The target was a KTSC domain-containing protein from Pseudomonadota.

Target sequence: MNTETKERPVIAMDKVESSQIAAIGHHPETNTLAIQFAARSGTGSIYHYSNFTAEDFAAFKGAESIGSHFGKVIKPNPEKYPFVKVWPALPEAV

Starting antibody Fv, with the heavy and light chains each numbered sequentially: VH: EVQLVESGGGLVQPGGSLRLSCAASGFEIEDAFIHWVRQSPGKGLEWVARIFLEFDIIRYADSVKGRFTISADTSKNTAYLQMNSLRAEDTAIYYCSRDSLERTGIHAYWGQGTLVTVSS VL: DIQMTQSPILLSASVGDRVTITCRASQDIQNSVAWYQQRTNGSPRLLIYSASRRQSGVPSRFSGSRSGTDFTLTISSLQPEDIADYYCQQKGSAPYTFGAGTKVEIK

The two are predicted to dock like this:
């Protein structure tokens, strides 16, 4: 099996109440968080975050403020939660 | 083709300032971590700072905190390192680098470097 | 800060030799190690990331491995163009620290 492929899970997302974040979802088999960010017009960008356990997701989803939890817990910790923009798709390097 | 081109190095007196530029092509600078890394004979390779512009994620090495500021400008697709209160130990070749798009935290692309010399 | 202790400092070998460079991390960093090549007057070039994954365009003679906090870069058959300095770097925790480097030369 080729585990080096960059196949990304399809992650269903639910809308949330936040000025910054439009929707979140979780794929527990790969510990992957999906966030769709709010946009002024059209569809906001979608990012995937790695190493995001079911416990992490429960804390995020249950937070008093989804936007504040992202800004305090997730965003400042890119070593713990590495991420990639999955939509719009980024061009591959060379 | 991904390219990073540093500029702005030169000779400066202690206490002086310089601004380094890192012009990016082949990708949008807001979509990746941009790092500054310096290299000197005494300290070897030393990570200096990083920015992810889209989320304003910024971090500095302790040795430069309060003196250096990393920033970026999407209209010019360029990152910057503003260096103030320069000291002799800041003498080095300064590289900018970009993380891999597949995974953050890996210096996949490097520029050619720009020399900063801090001397009287 | 996490220290990366790299050895050897200097490695002399013949063309065709298998060469091995090691780094030991002062703390558990899982697979968060990268290896770079730097030729004279050149910039660092990424060879290996996540301890064992080869960057695109890097010849297959380069490989990386991990055992606990010990990390190894191997060149299976040294070539003249592999004369360079080699560095490990940890990316598990900022500041992202580098090993002191290994100069590889042909005897």
């Amino acid at each position: 099996m080729n585990t080096e492929t960059k196949e990304r899970p399809v992650i269903a997302m639910d809308k949330v109440e936040s000025s910054q974040i439009a929707a979140i979802g979780h794929h527990p088999e790969t510990n992957t968080l999906a966030i769709q960010f709010a946009a002024r017009s059209g569809t906001g960008s979608i990012y995937h975050y790695s190493n995001f356990t079911a416990e992490d997701f429960a804390a995020f989803k249950g937070a008093e403020s989804i936007g504040s939890h992202f800004g305090k817990v997730i965003k400042p910790n890119p070593e713990k939660y590495p991420f990639v923009k999955v939509w719009p798709a980024l061009p591959e390097a060379v | 083709e991904v390219q990073l081109v540093e500029s702005g190095g030169g000779l400066v007196q202690p206490g002086g300032s310089l601004r380094l530029s890192c012009a990016a092509s082949g990708f949008e600078i807001e979509d990746a971590f941009i790092h500054w890394v310096r290299q000197s004979p005494g300290k070897g390779l030393e990570w200096v700072a990083r920015i992810f512009l889209e989320f304003d994620i910024i971090r500095y090495a302790d040795s430069v905190k309060g003196r250096f500021t990393i920033s970026a400008d999407t209209s010019k697709n360029t990152a910057y390192l503003q260096m103030n209160s320069l000291r002799a130990e800041d003498t080095a070749i300064y590289y900018c680098s970009r993380d891999s798009l597949e995974r953050t935290g890996i210096h996949a692309y490097w520029g050619q470097g720009t020399l900063v010399t801090v001397s009287s | 800060d996490i220290q990366m202790t790299q050895s050897p400092i200097l490695l002399s070998a013949s063309v065709g030799d298998r060469v091995t460079i090691t780094c030991r991390a002062s703390q558990d960093i899982q697979n968060s190690v990268a290896w770079y090549q730097q030729r004279t007057n050149g910039s660092p070039r990424l060879l290996i990331y996540s301890a064992s994954r080869r960057q695109s365009g890097v010849p297959s003679r380069f490989s990386g491995s991990r055992s606990g906090t010990d990390f190894t870069l191997t060149i299976s058959s040294l070539q003249p163009e592999d004369i360079a300095d080699y560095y490990c770097q940890q990316k598990g925790s900022a500041p992202y620290t580098f090993g002191a480097g290994t100069k590889v030369e042909i005897k």

All the structures and binding effects described here came from computation rather than measurement.

The heavy F52Y mutant was predicted to bind the target more tightly than the starting design. In CDR-H2, heavy F52 had rested against target F83. The tyrosine kept that contact and also reached target Y47, touching its side chain and forming a hydrogen bond with it. Nearby, heavy E54 gained a salt bridge to target K85. Tyrosine is phenylalanine with a hydroxyl added, so the gain probably came from keeping an aromatic ring on the target's strands while offering a polar group to a partner within reach. This mutant became the template, the design on which further edits were made.

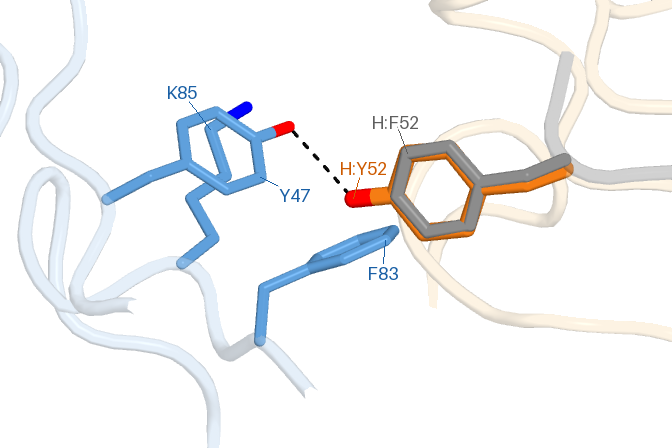
Heavy F52Y beside target Y47, F83 and K85, with the old side chain in gray, the new one in orange and the target's residues in blue. These views use one predicted model apiece and draw its polar contacts as dashes; only those that persist from model to model count as bonds in the text.

Consider heavy E102D, which was expected to leave binding much as it was. In the template, this CDR-H3 glutamate only brushed target R8. Aspartate, with the same charge on a shorter side chain, brushed target R8 and V84, while heavy F55 lost its contact with target F83. Neither acid was firmly engaged, which may be why length mattered so little. The template stayed the same.

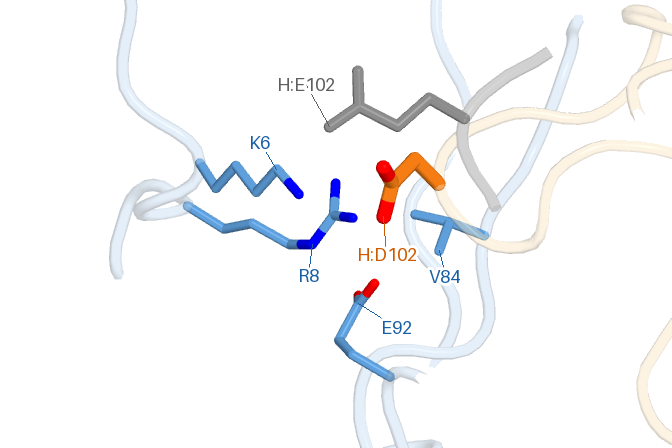
Heavy E102D with target K6, R8, V84 and E92.

The modelled interaction between the target and the heavy R103N mutant was essentially unaffected. The arginine, also in CDR-H3, had no lasting contact with the target, and the asparagine merely grazed target P82. The salt bridge from heavy E54 to target K85 disappeared without an evident net cost, a hint that it was dispensable. The edit was not kept.

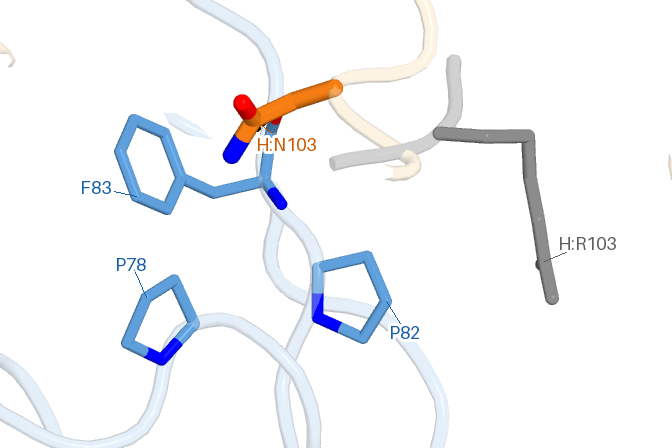
Heavy R103N near target P78, P82 and F83.

The mutant carrying heavy I57V + light G92F + light Y96I was predicted to bind far less tightly than the template. Heavy I57 in CDR-H2 had lain against target K75 and F83. In CDR-L3, light G92 had been at the fringe of target E79, and light Y96 had both pressed against that glutamate and hydrogen-bonded to it. The mutant could not be placed on the target with confidence, so its contacts were unknown. A shortened hydrophobic side chain, a bulky ring in place of glycine and a missing hydroxyl were all plausible causes, but their effects could not be separated. All were discarded.

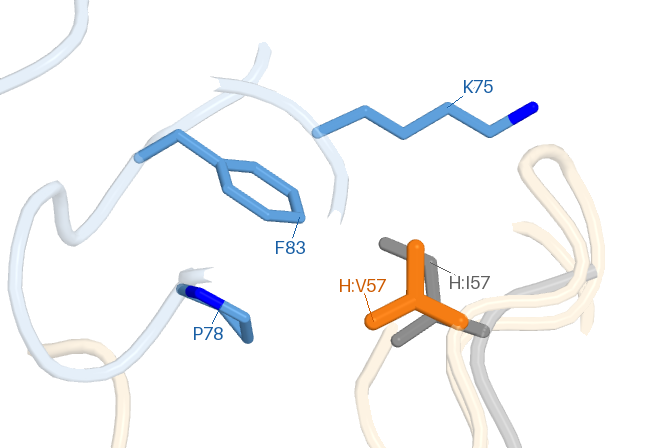
Heavy I57V with target K75, P78 and F83.

Next came heavy R98Y + light R53E + light G92K, which worsened predicted binding. Heavy position 98 in CDR-H3 made no stable target contact as either arginine or tyrosine. Light R53 in CDR-L2 had skimmed target E4, and the glutamate lost even that, as might be expected between like charges. Light K92 only grazed target E79, as the glycine had, so the new positive charge yielded no salt bridge. Heavy I57 and L101 both gained contact with target P78. These contacts did not explain the decline, and the template was retained.

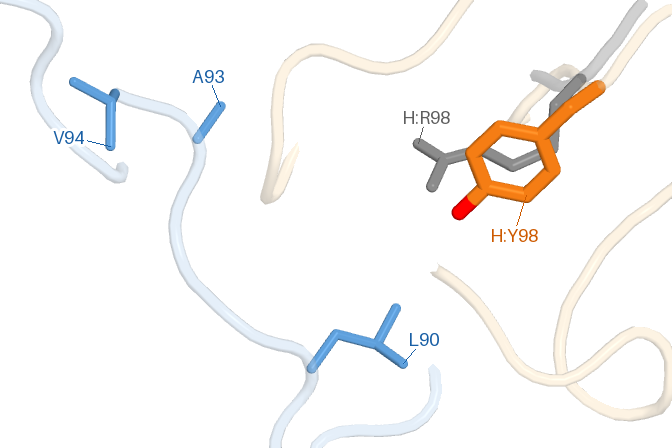
Heavy R98Y with target L90, A93 and V94.

The computed interaction between the target and the heavy F55L mutant benefited. Heavy F55 in CDR-H2 had sat among target F37, Y47, K75 and F83. Leucine kept the contacts with the aromatic residues and met target K75, in a helix, through a backbone hydrogen bond instead. Its neighbors gained too: heavy D56 made a backbone hydrogen bond to target K75, heavy E54 hydrogen-bonded to target S45, and heavy R50 settled against target P78. The patch evidently did not require a ring at this position, and the smaller hydrophobic side chain may have let the whole loop seat better. This mutant, carrying heavy F52Y + F55L, became the template.

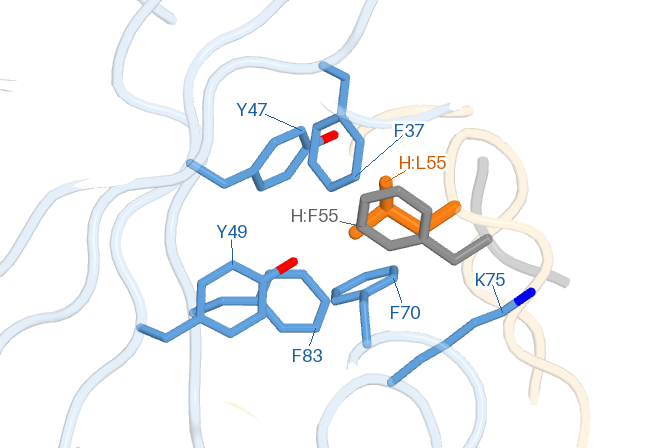
Heavy F55L among target F37, Y47, Y49, F70, K75 and F83.

The light Y96W mutant was predicted to bind far more weakly than the template. Tryptophan still lay against target E79, but the hydrogen bond made by the tyrosine was gone. Although tryptophan can donate a hydrogen bond, its donor sits within a larger ring system and points in a different direction. The likely lesson was that target E79 needed a well-placed polar partner, and that contact alone would not do. The earlier mutant containing light Y96I was consistent with this, though it had other edits too. Light Y96 stayed.

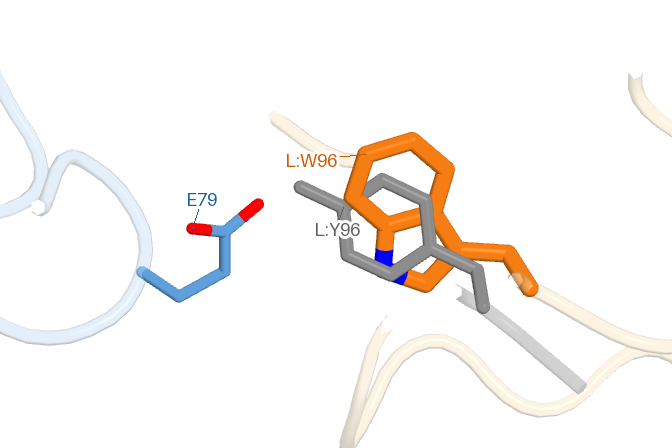
Light Y96W beside target E79.

Consider heavy R50Y, which weakened binding in the predictions. Heavy R50 in CDR-H2 had leaned on target P78 and formed a salt bridge with target E79, whereas the tyrosine made only glancing contact with either. Heavy R59 picked up a salt bridge to target E79, and heavy E54 lost its hydrogen bond to target S45. The substitute bridge apparently could not make up for an arginine that offered both a long side chain to the proline and a positive charge to the glutamate. The template was unchanged.

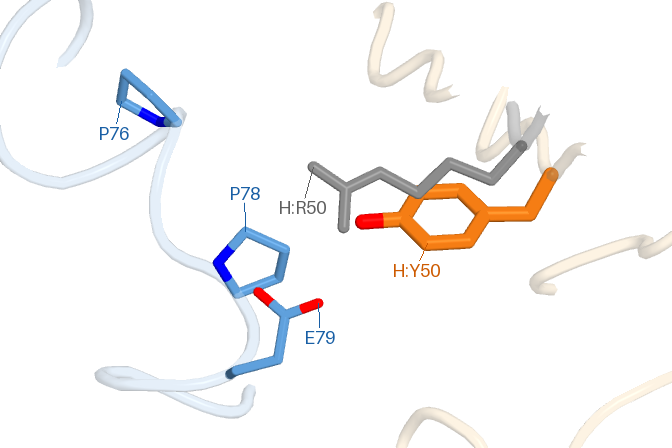
Heavy R50Y with target P76, P78 and E79.

The predicted interaction between the target and the heavy T104D mutant suffered. The threonine in CDR-H3 had lightly touched target P78, P82 and F83, while the aspartate held no stable contact, although heavy L101 gained one with target P78. Prolines and a phenylalanine offer a carboxylate little to replace the water around it, so a charge was probably ill suited to this nonpolar surface. The threonine was kept.

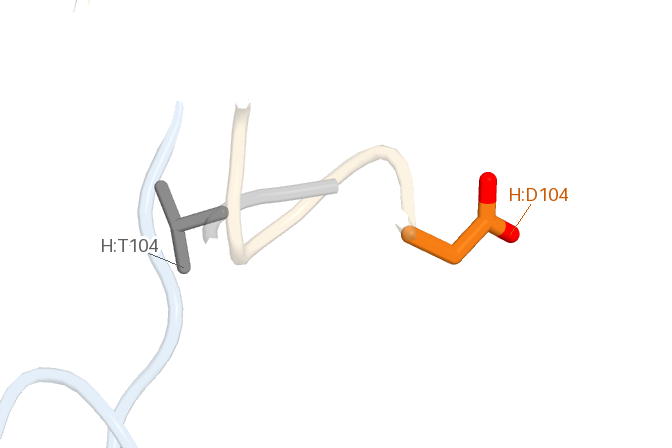
Heavy T104D, with the old binder laid onto the new pose and no target residue close enough to be drawn.

The heavy D56N mutant was predicted to bind about as tightly as the template. Aspartate and asparagine made the same backbone hydrogen bond to target K75. A bond made through the backbone can survive a change of side chain, and the negative charge seemed to add little despite the nearby lysine. The edit was not carried forward.

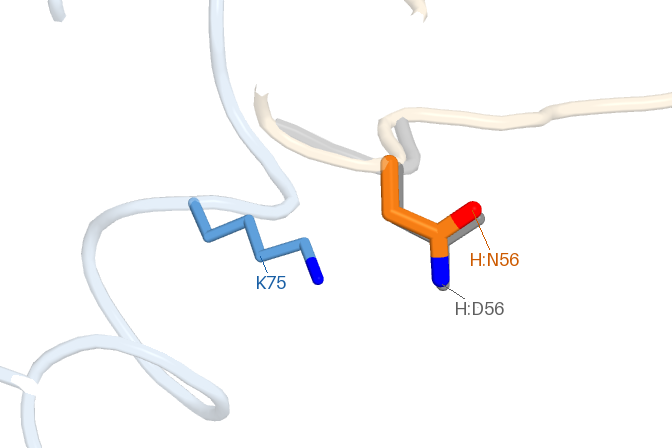
Heavy D56N beside target K75.

Then came heavy E54N, which left computed binding about the same. The glutamate had hydrogen-bonded to target S45 and Y47 and formed a salt bridge with target K85. The shorter, neutral asparagine gave these up and only brushed target Y47 and K85. Polar bonds can be worth less than they look, because their partners must shed water to form them, and that may have been the case here. The template kept heavy E54.

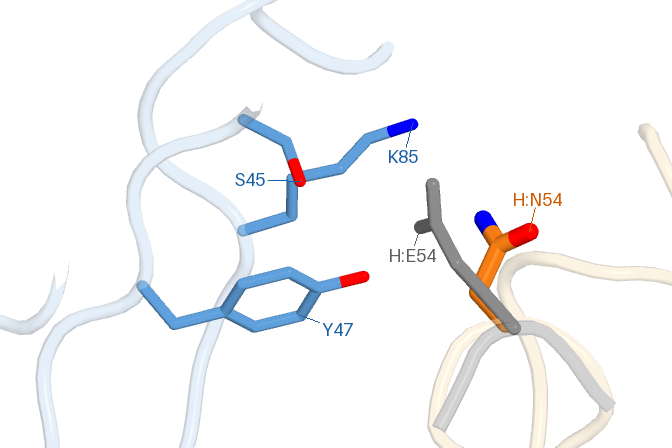
Heavy E54N with target S45, Y47 and K85.

The modelled interaction between the target and the heavy L101Y + heavy G105L + light K91Y mutant improved. In CDR-H3, heavy L101 had just reached target P91, and the tyrosine now lay against target L90. Heavy G105 had made no lasting contact, while the leucine covered target P78 and E79. Light position 91 in CDR-L3 stayed at the margin of target E79 as either lysine or tyrosine, and heavy R50 lost its contact with target P78. The added nonpolar contact from CDR-H3 was a plausible source of the gain, but no edit was tested alone, so none could take the credit. All three were carried into the new template.

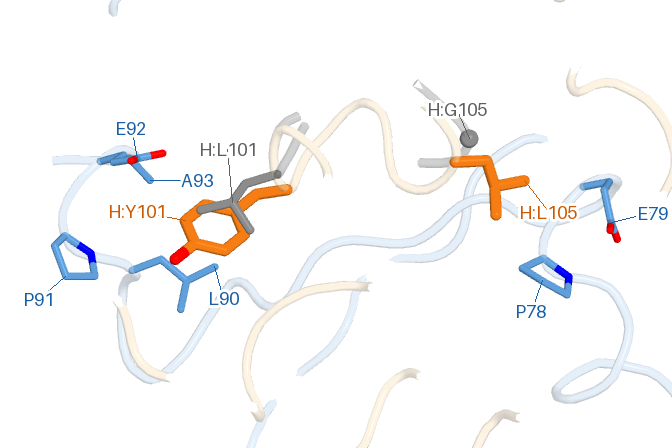
Heavy L101Y and heavy G105L with target P78, E79, L90, P91, E92 and A93.

The heavy D31L + heavy F33L + heavy R50I mutant was predicted to bind far less tightly than this template. In CDR-H1, heavy D31 had formed a salt bridge with target K85 and touched target L90; the leucine lay against target L90 and P91 but could not keep the bridge. Heavy F33 had covered target P78 and F83, whereas its replacement hardly reached target F83. Heavy I50 lost the arginine's salt bridge to target E79 and had no stable contact at all.

Elsewhere, heavy R59 bridged to target E79 and hydrogen-bonded to the backbone of target P76. Heavy E54 moved against target K85 but lost its bond to target S45, and heavy E102 lost contact with target V84. As with heavy R50Y, a bridge from heavy R59 did not rescue the mutant. Losing charge pairs and an aromatic contact together probably explained the large drop, although the share of each edit was unknown. None was kept.

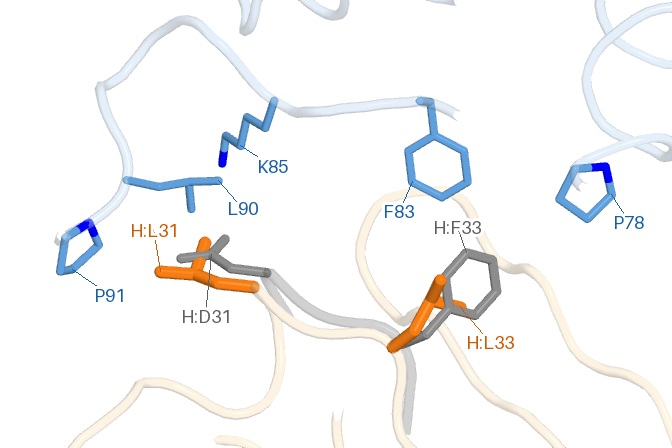
Heavy D31L and heavy F33L with target P78, F83, K85, L90 and P91.

Consider light V33L, which made little difference to predicted binding. This CDR-L1 position had no lasting contact with the target before or after the edit, so a conservative hydrophobic swap had little to act on. The template stayed as it was.

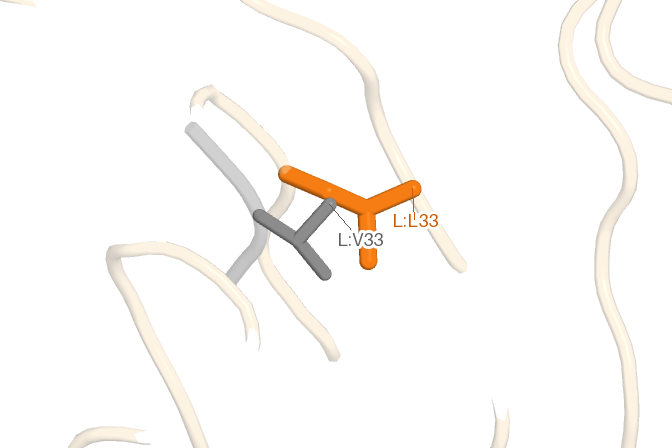
Light V33L, with no target residue close enough to be drawn.

The computed interaction between the target and the heavy E102D mutant, now made on the newer template, was again essentially unaffected. This time the glutamate had rested against target V84, and the aspartate only grazed target R8 and V84. Loosening that contact had no clear cost, which suggested that it contributed little. The edit was not kept.

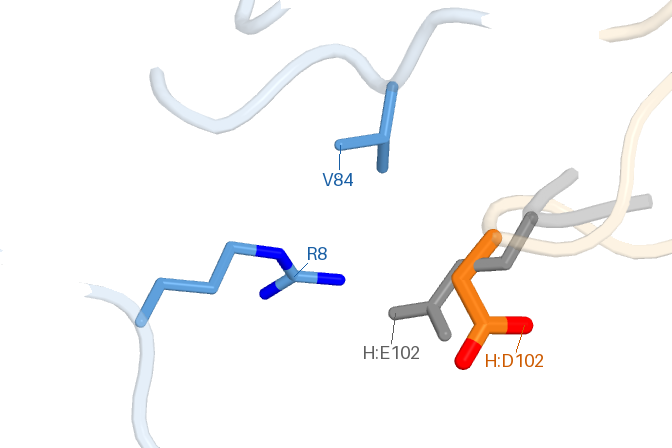
Heavy E102D on the newer template, with target R8 and V84.

The best design overall carried heavy F52Y + heavy F55L + heavy L101Y + heavy G105L + light K91Y. It was predicted to bind far better than the starting design, and its interface was modelled with confidence.

Final sequence: VH: EVQLVESGGGLVQPGGSLRLSCAASGFEIEDAFIHWVRQSPGKGLEWVARIYLELDIIRYADSVKGRFTISADTSKNTAYLQMNSLRAEDTAIYYCSRDSYERTLIHAYWGQGTLVTVSS VL: DIQMTQSPILLSASVGDRVTITCRASQDIQNSVAWYQQRTNGSPRLLIYSASRRQSGVPSRFSGSRSGTDFTLTISSLQPEDIADYYCQQYGSAPYTFGAGTKVEIK

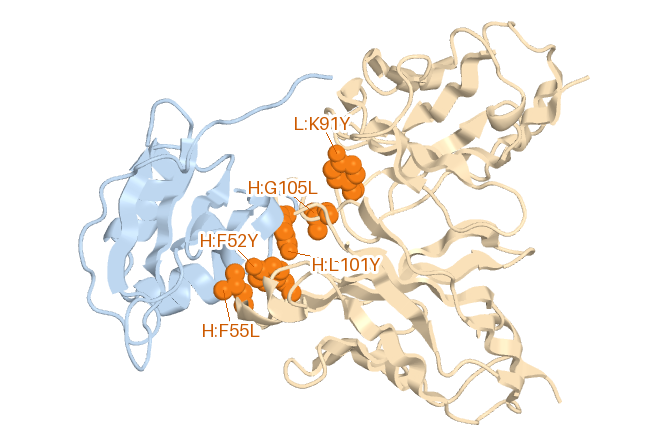
The whole final complex, with the target in pale blue, the binder in pale orange and the side chains that differ from the start as orange spheres.

Taken together, the predictions favored a binder that covered the nonpolar surface formed by target F37, Y47, P78 and F83 while supplying polar partners to target E79. On the aromatic patch, they preferred tyrosine at heavy 52, able to hydrogen-bond to target Y47, and leucine over phenylalanine at heavy 55. Heavy F33, I57 and T104 completed the cover of target F83. At target E79, they favored the positive charge of heavy R50 and the hydroxyl of light Y96. Tyrosine at heavy 101 against target L90 and leucine at heavy 105 against target P78 and E79 were favored as a set with light Y91. Heavy D31 paired with target K85, though its worth, like that of heavy F33 and I57, was never isolated.

The modest swaps tried at heavy 54, 56, 102 and 103 and at light 33 made little predicted difference. The changes to avoid, by these predictions, were putting an acid at heavy 104, replacing heavy R50 or light Y96 with residues that lost their bonds to target E79, and trading several charged and aromatic contacts for aliphatic side chains at once.